# Fitting a nanobody to the helical face of YffB

The surface this nanobody covers on YffB, a protein from Pseudomonadota, is mostly helical. Proline, alanine and leucine side chains give it a nonpolar character, with polar and charged residues nearby in the helices and adjoining loops.

Target sequence: MIRIYGIRNCDSMKKAFAWLDAHDVTYEFHDYKKHGIEPATLTRWLTRAARSELINTRGTTWRKLNDTDKTIDNDADAVALMAAHPSLIKRPVIDTEEGVLLVGFDAARYATALRGGQGE

Starting nanobody: EVQLVESGGGVVQPGGSLRLSCAASGFTISDYYMYWYRQAAGIERELIATITTSGNLVYVDSVKGRFTISRDNSENTMYLQMNSLRAEDTGLYYCARLVIGPDPYLYWGQGTLVTVSS

Backbone model:
Amino acid sequence: MIRIYGIRNCDSMKKAFAWLDAHDVTYEFHDYKKHGIEPATLTRWLTRAARSELINTRGTTWRKLNDTDKTIDNDADAVALMAAHPSLIKRPVIDTEEGVLLVGFDAARYATALRGGQGE
Amino acid sequence: EVQLVESGGGVVQPGGSLRLSCAASGFTISDYYMYWYRQAAGIERELIATITTSGNLVYVDSVKGRFTISRDNSENTMYLQMNSLRAEDTGLYYCARLVIGPDPYLYWGQGTLVTVSS
């Protein structure tokens, strides 16, 4: 199972959907705005990615946080923050049952990592 | 044995207040990230608030300014103070503990019902 996480109506998400569709990759979309994101999922991602790879510190949501929230000392703090404010999470995120995690859209990375799921 | 027991739910009028408790046993509550969720009928559970091991408080936008999460380590209990309650706050309220490991998951309490109605 390939899951793609993010928010609809974002340019990087549109590029990711177009790539997946064009390459006949079967996926399930998880919309952060509709479903939030479970702390357990974020905890699992942090075993495969650094906090700096997942958290978007350049947007309005980050700028609105108080100084205490912006001081992330460990992965569990990052999980709590991202679960409460999913718009902080970079997008798209591809997560596969085989343990592949891809953050951000990159067609070359998608081609390399997702080929096994297609049989091509 | 790990247990989470929520209490303090009840019926309250709009604009009213209610304080929920989550009593923990079998582990030290301050060692874990603790969460409050709620579930209205026909809707999936939604995160409301969390308290970190360092005591940092994180809220979703829909409750920020109205709800306050806190923890009393001497009583091994987490609280949710709910003020300015609205009809849309009606639901079953759960506390949860994040269980870390190769397959992380939330361990849930049984829930306490909050009804906001006139």
């Amino acid at each position: 199972m390939i899951r793609i996480y993010g928010i609809r109506n974002c340019d990087s998400m549109k590029k990711a959907f177009a790539w997946l569709d064009a390459h006949d990759v079967t996926y399930e979309f998880h919309d952060y705005k509709k479903h939030g994101i479970e702390p357990a999922t974020l905890t699992r991602w942090l075993t495969r990615a650094a906090r700096s790879e997942l958290i978007n510190t350049r947007g309005t949501t980050w700028r609105k946080l108080n100084d205490t929230d912006k001081t992330i000392d460990n992965d569990a703090d990052a999980v709590a923050l991202m679960a409460a404010h999913p718009s902080l999470i970079k997008r798209p995120v591809i997560d596969t049952e085989e343990g592949v995690l891809l953050v951000g859209f990159d067609a070359a990375r998608y081609a390399t990592a997702l080929r096994g799921g297609q049989g091509e | 044995e790990v247990q989470l027991v929520e209490s303090g739910g009840g019926v309250v009028q709009p604009g009213g207040s209610l304080r929920l408790s989550c009593a923990a046993s079998g582990f030290t509550i301050s060692d874990y990230y603790m969460y409050w969720y709620r579930q209205a009928a026909g809707i999936e559970r939604e995160l409301i608030a969390t308290i970190t091991t360092s005591g940092n408080l994180v809220y979703v936008d829909s409750v920020k300014g109205r709800f306050t999460i806190s923890r009393d380590n001497s009583e091994n209990t987490m609280y949710l103070q709910m003020n300015s309650l609205r009809a849309e706050d009606t639901g079953l309220y759960y506390c949860a503990r994040l269980v870390i490991g190769p397959d992380p998951y939330l361990y849930w309490g049984q829930g306490t019902l909050v009804t906001v109605s006139s």

All structures and changes in binding here are computed, and none has been checked by experiment. Residues are numbered sequentially along each chain, not by an antibody scheme.

At the start, the binder's Y35, L98 and L106 gather around the target's P39, while its L47, T50, V58 and V60 cover the target's A80, L81, A83 and A84. Each variant is made from, and compared with, the best design so far, called the template. Replacements are always in the binder.

## 1. Y33W+Y35P

Y33W+Y35P is predicted to bind far worse. In the template's CDR1, Y33 hydrogen-bonds to the target's N74 and D77, and Y35 rests against its P39. The variant cannot be placed reliably on the target. Proline may distort the backbone, but the bulkier tryptophan could also contribute.

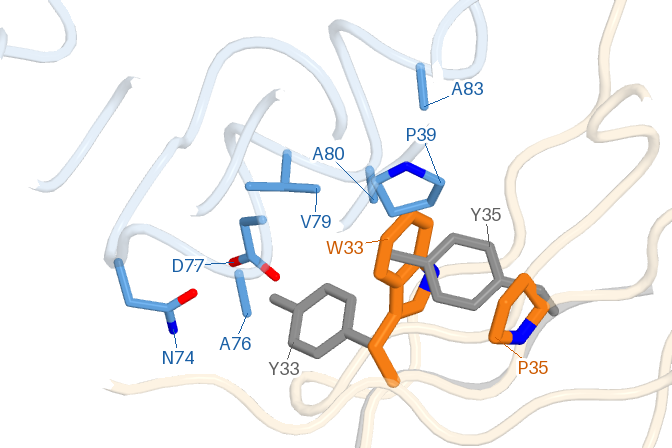
Y33W+Y35P near the target's P39, N74 and D77, with old side chains in gray, new ones in orange and target residues in blue. Dashes in these pictures mark polar contacts in a single prediction; the text goes by what most predictions agree on, which may be fewer bonds.

## 2. Y35M+L57N

Y35M+L57N is expected to reduce affinity. Flexible methionine replaces the ring against the target's P39, and asparagine replaces a CDR2 leucine that only grazes its D69. No dependable binding geometry emerges, so losing the ring is just a plausible cause.

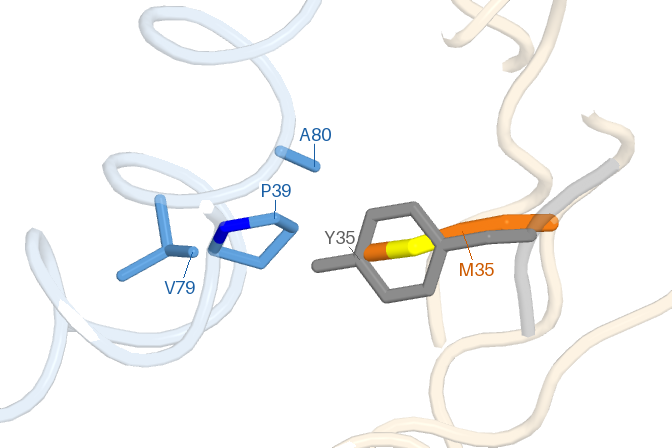
Y35M beside the target's P39, V79 and A80.

## 3. Y35D+L106I

With Y35D+L106I, predicted binding is far worse. Both original side chains touch the target's P39, and their successors' contacts are uncertain. Aspartate would be costly to bury against a nonpolar ring, while isoleucine reshapes the CDR3 side of the same patch.

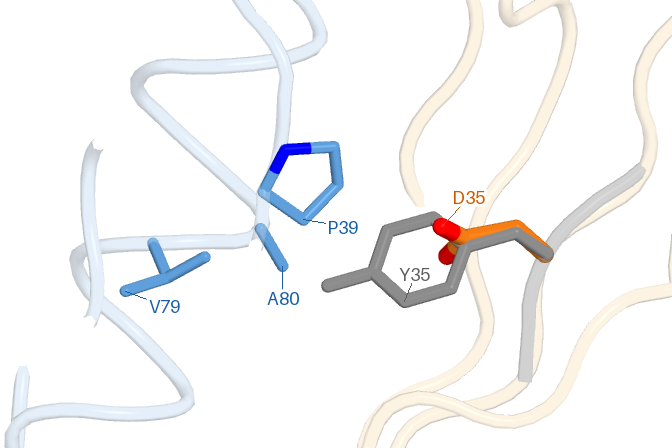
Y35D, overlaid on the template's pose, with the target's P39, V79 and A80.

## 4. T53P

The CDR2 replacement T53P is predicted to bind worse. T53 has no consistent contact with the target, and the variant's placement is unresolved, so contacts offer no explanation. Proline restricts the backbone, which may be unhelpful in this particular template.

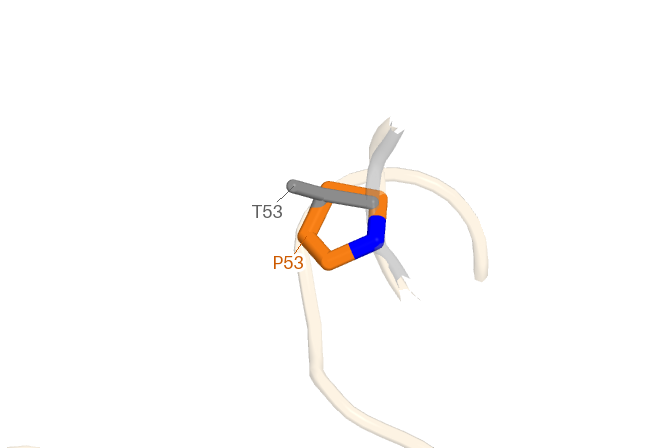
T53P, overlaid on the template's pose, with no target residue close enough to show.

## 5. Y33T

Y33T is expected to enhance affinity greatly. Tyrosine lies against the target's A76 and D77 and hydrogen-bonds to N74 and D77, whereas threonine merely brushes A76. In exchange, the binder's T52 and N56 gain hydrogen bonds to the target's D77.

The smaller side chain probably lets CDR2 reach this aspartate. A residue with good contacts of its own can still obstruct a better arrangement. This variant becomes the template.

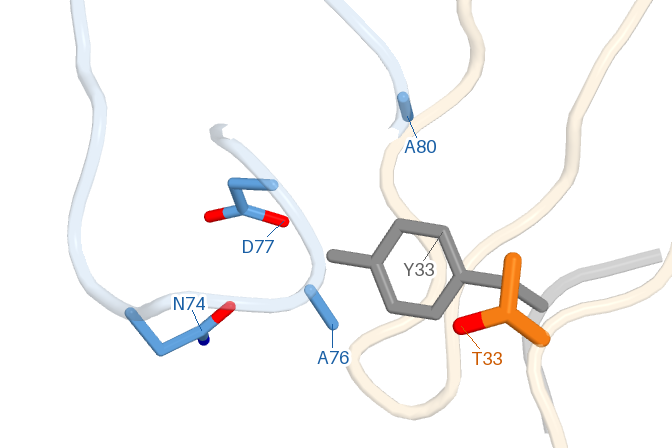
Y33T beside the target's N74, A76, D77 and A80.

## 6. N56S+Y59F

N56S+Y59F is predicted to bind worse than the new template. In CDR2, S56 keeps a hydrogen bond to the target's D77 but loses asparagine's snug fit against it. Either ring at binder position 59 only skims the target's A84 and H85. Serine's shorter reach is a likely cause, though it is not tested alone.

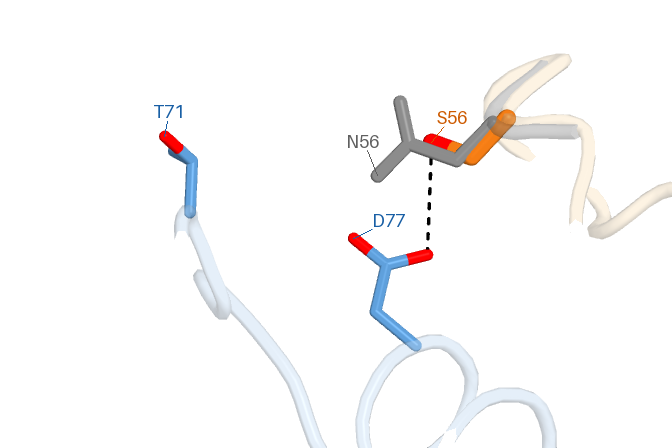
N56S near the target's T71 and D77.

## 7. P104L

Reduced affinity is expected from P104L in CDR3. Proline sits against the target's A40 and T43, and leucine against T43 and R44. The binder's L98 also shifts from the target's P39 to T43, and its V58 loses contact with the target's L81. These wider losses may outweigh the new contacts.

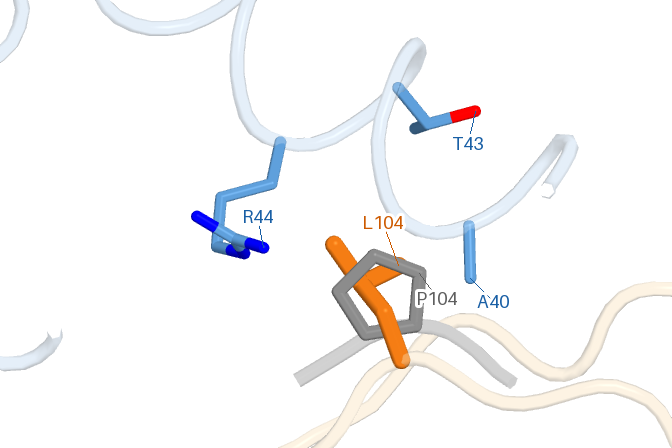
P104L beside the target's A40, T43 and R44.

## 8. L57I+D103G

The prediction for L57I+D103G is worse binding. Binder position 57 still just grazes the target's D69, and position 103 in CDR3 has no stable partner before or after. Yet T52 loses its hydrogen bond to the target's D77, and L98 its contact with the target's P39, suggesting an indirect effect on loop shape or flexibility.

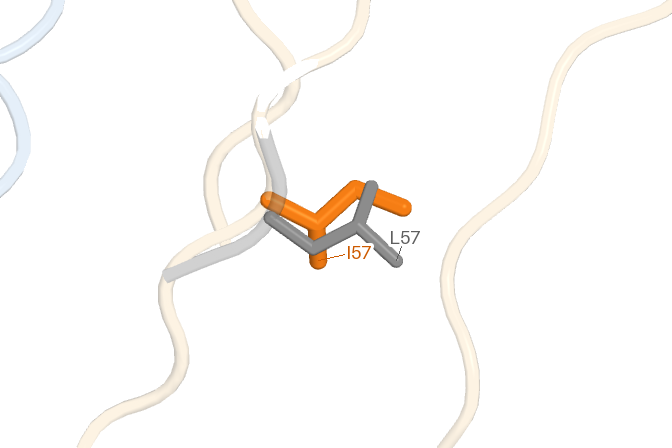
L57I, with no target residue near enough to draw.

## 9. S54D+L98F

S54D+L98F is expected to reduce affinity sharply. In the template, S54 of CDR2 hydrogen-bonds to the target's D77, and L98 of CDR3 fits against the target's P39 and A40. The variant has no trustworthy modelled position. Repulsion between aspartates, crowding by phenylalanine or both could be responsible.

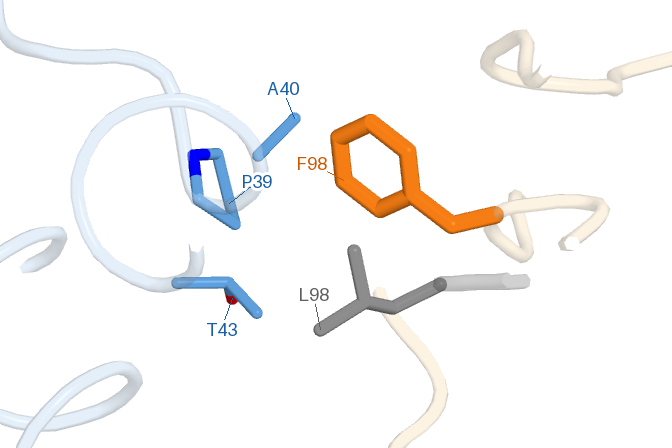
L98F, overlaid on the template's pose, with the target's P39, A40 and T43.

## 10. T28A+D103E

T28A+D103E leaves predicted affinity essentially unchanged. Neither position 28 in CDR1 nor position 103 in CDR3 holds a lasting contact with the target in either design, which fits the neutral result. The template stays.

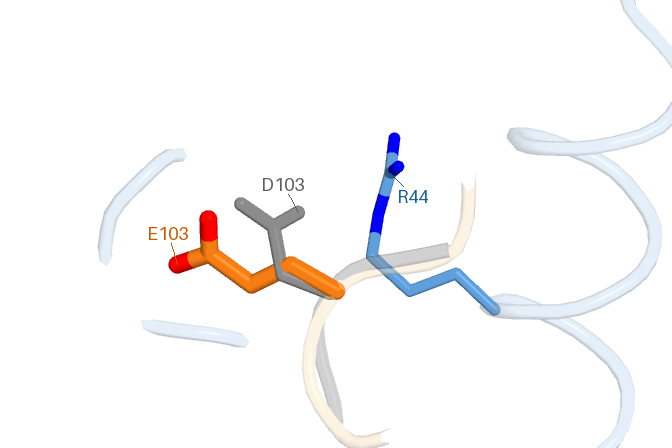
D103E near the target's R44.

## 11. Y35R+S54I

Far worse binding is predicted for Y35R+S54I. Arginine puts a charge where tyrosine meets the target's P39, and isoleucine removes the hydroxyl that bonds to its D77. Both look like chemical mismatches, although the new complex is too uncertain to show what happens.

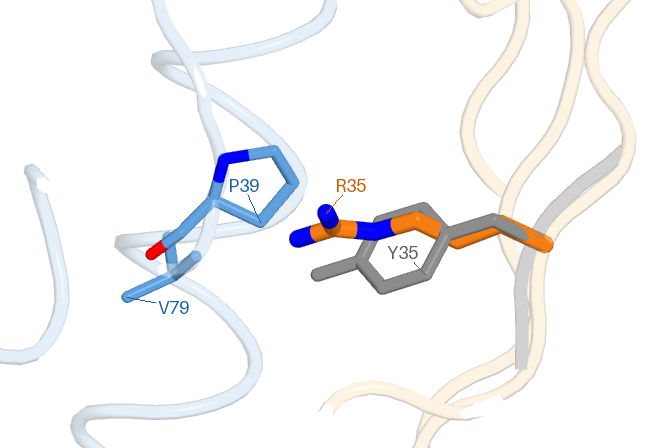
Y35R, overlaid on the template's pose, with the target's P39 and V79.

## 12. Y35V+T52I

Y35V+T52I is expected to reduce affinity greatly. Valine may be too short to replace the ring against the target's P39, and isoleucine's side chain cannot reproduce threonine's hydrogen bond to the target's D77. Again, the new contacts cannot be assigned reliably.

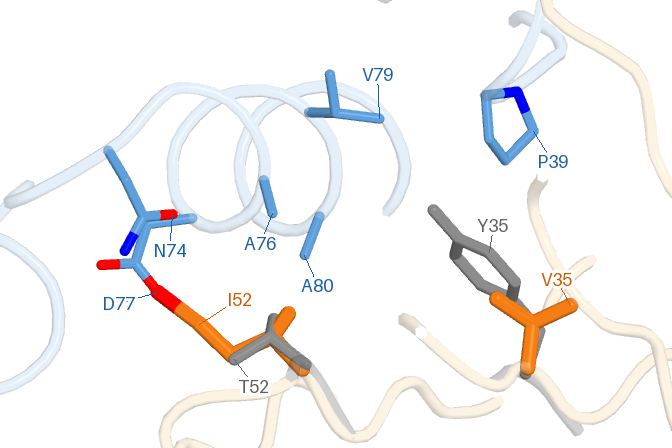
Y35V+T52I near the target's P39, D77 and A80.

## 13. L106V

L106V is predicted to bind far worse. Leucine presses against the target's P39, while valine makes only glancing contact with A40. Farther away, the binder's L47 and V58 lose their contacts with the target's A84 and L81, respectively. Shortening this CDR3 side chain by a single carbon appears to unsettle the wider interface.

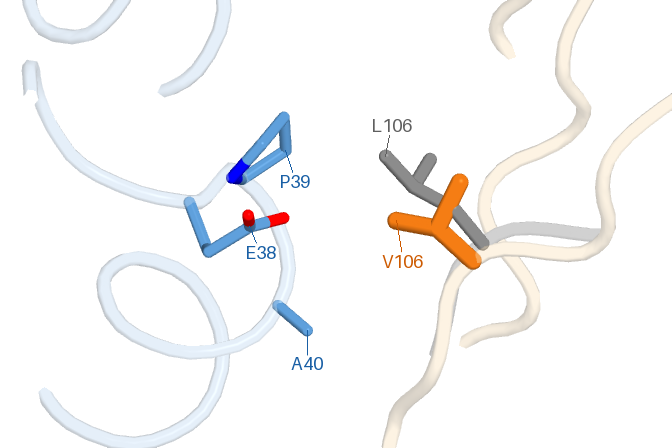
L106V beside the target's E38, P39 and A40.

## 14. S54T+P104Y

S54T+P104Y is expected to bind about as well as the template, and is not kept. Y104 retains the target's A40 and T43 and adds R44, while L98 gains the target's T43. However, binder positions 52 and 54 lose their hydrogen bonds to the target's D77, and L47 and V58 slip from the target's A84 and L81. Gains and losses may cancel.

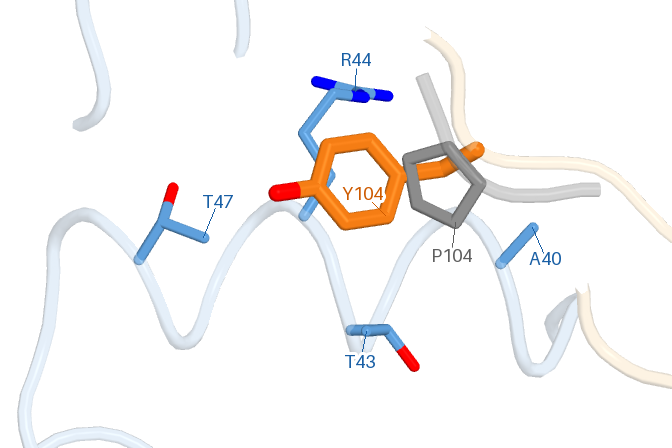
P104Y with the target's A40, T43, R44 and T47.

## 15. N56K+V58Y

Enhanced affinity is expected from N56K+V58Y. Where N56 hydrogen-bonds to the target's D77, K56 forms salt bridges with its D73 and D77 and a hydrogen bond to the backbone of its T71. Y58 preserves valine's contacts with the target's A80 and L81 and extends to D69, although L98 loses the target's A40.

A long, positive side chain suits this acidic patch, and a larger ring can cover more surface, so either replacement may help. Both enter the template.

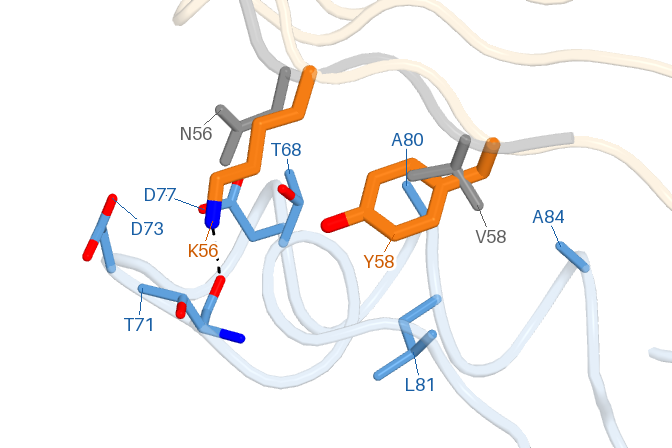
N56K+V58Y among the target's T71, D73, D77, A80 and L81.

## 16. T53P+I100L

T53P+I100L is predicted to bind better, and becomes the template. The contacts do not explain why: binder position 53 still has no regular partner, and position 100 in CDR3 still only brushes the target's T43.

T53P alone is unfavorable in variant 4. The altered template may now accommodate proline, or I100L may outweigh its cost.

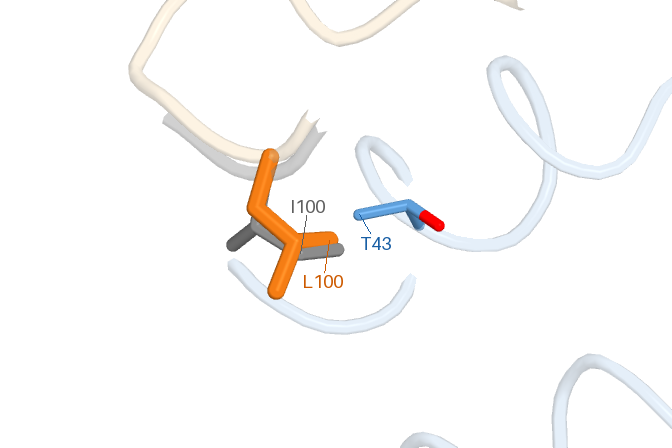
I100L near the target's T43.

## 17. D103M

With D103M, little change in affinity is expected. Aspartate lightly touches the target's R44 in this template, and methionine finds no steady partner. Any attraction between those opposite charges seems to matter little, and D103 stays.

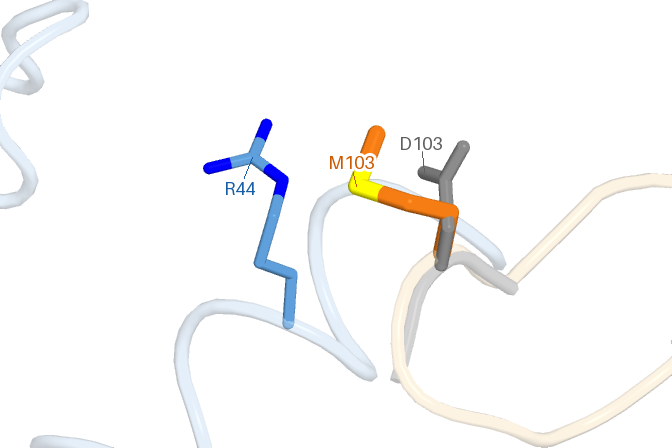
D103M near the target's R44.

## 18. Y59F+L98Y

Y59F+L98Y is predicted to bind worse. Y98 keeps leucine's contact with the target's P39, adds A40, and hydrogen-bonds to their backbones and to T43. Binder position 59 goes from skimming the target's A84 and H85 to making a backbone hydrogen bond with H85.

These added contacts do not account for the decline. Strain, or the cost of stripping water from polar groups, might offset them.

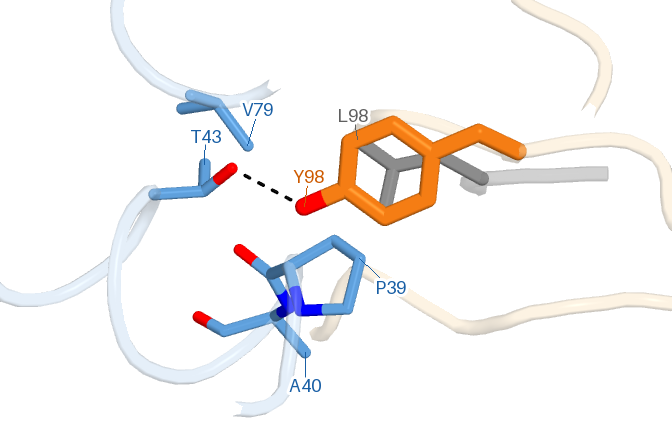
L98Y with the target's P39, A40, T43 and V79.

## What YffB wants from a binder

The best design is variant 16, which carries Y33T+T53P+N56K+V58Y+I100L. Its interface is modelled with confidence, and it is predicted to bind far better than the start.

Final nanobody: EVQLVESGGGVVQPGGSLRLSCAASGFTISDYTMYWYRQAAGIERELIATITPSGKLYYVDSVKGRFTISRDNSENTMYLQMNSLRAEDTGLYYCARLVLGPDPYLYWGQGTLVTVSS

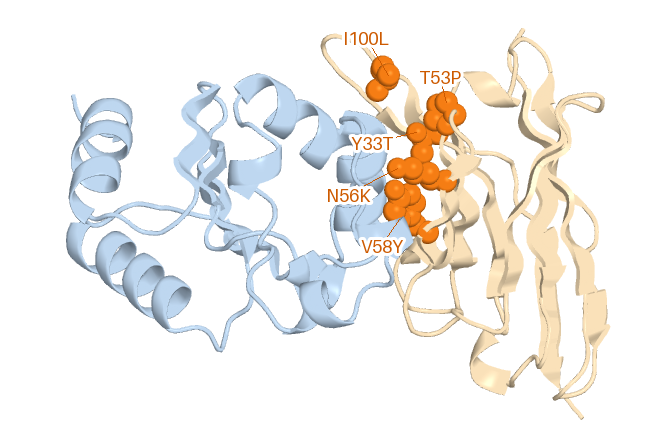
The whole final complex, with the target pale blue, the binder pale orange and side chains that differ from the start as orange spheres.

Around the target's P39, the predictions favor a closely fitted, largely nonpolar cluster of binder residues Y35, L98 and L106, with P104 covering the target's neighboring A40, T43 and R44. The case for leucine's reach at 106 is the most direct. Every variant replacing Y35 or L98 also fares worse, though each carries another replacement.

At the target's acidic D73 and D77, the predictions favor a small threonine at binder position 33, hydrogen-bond donors at 52 and 54, and lysine at 56, the last tested together with tyrosine at 58. That tyrosine joins the binder's T50 and framework residues L47 and V60 along the target's A80, L81, A83 and A84. The framework also supplies untested polar contacts, from E44 to the target's H35 and from K64 to the target's D69.

The predictions argue against shortening L106 and, less directly, against a charge at binder position 35, an aromatic ring at 98, or acidic or nonpolar replacements for the donors facing the target's D77. Overall, they favor side chains that let the nonpolar and acidic patches be engaged together.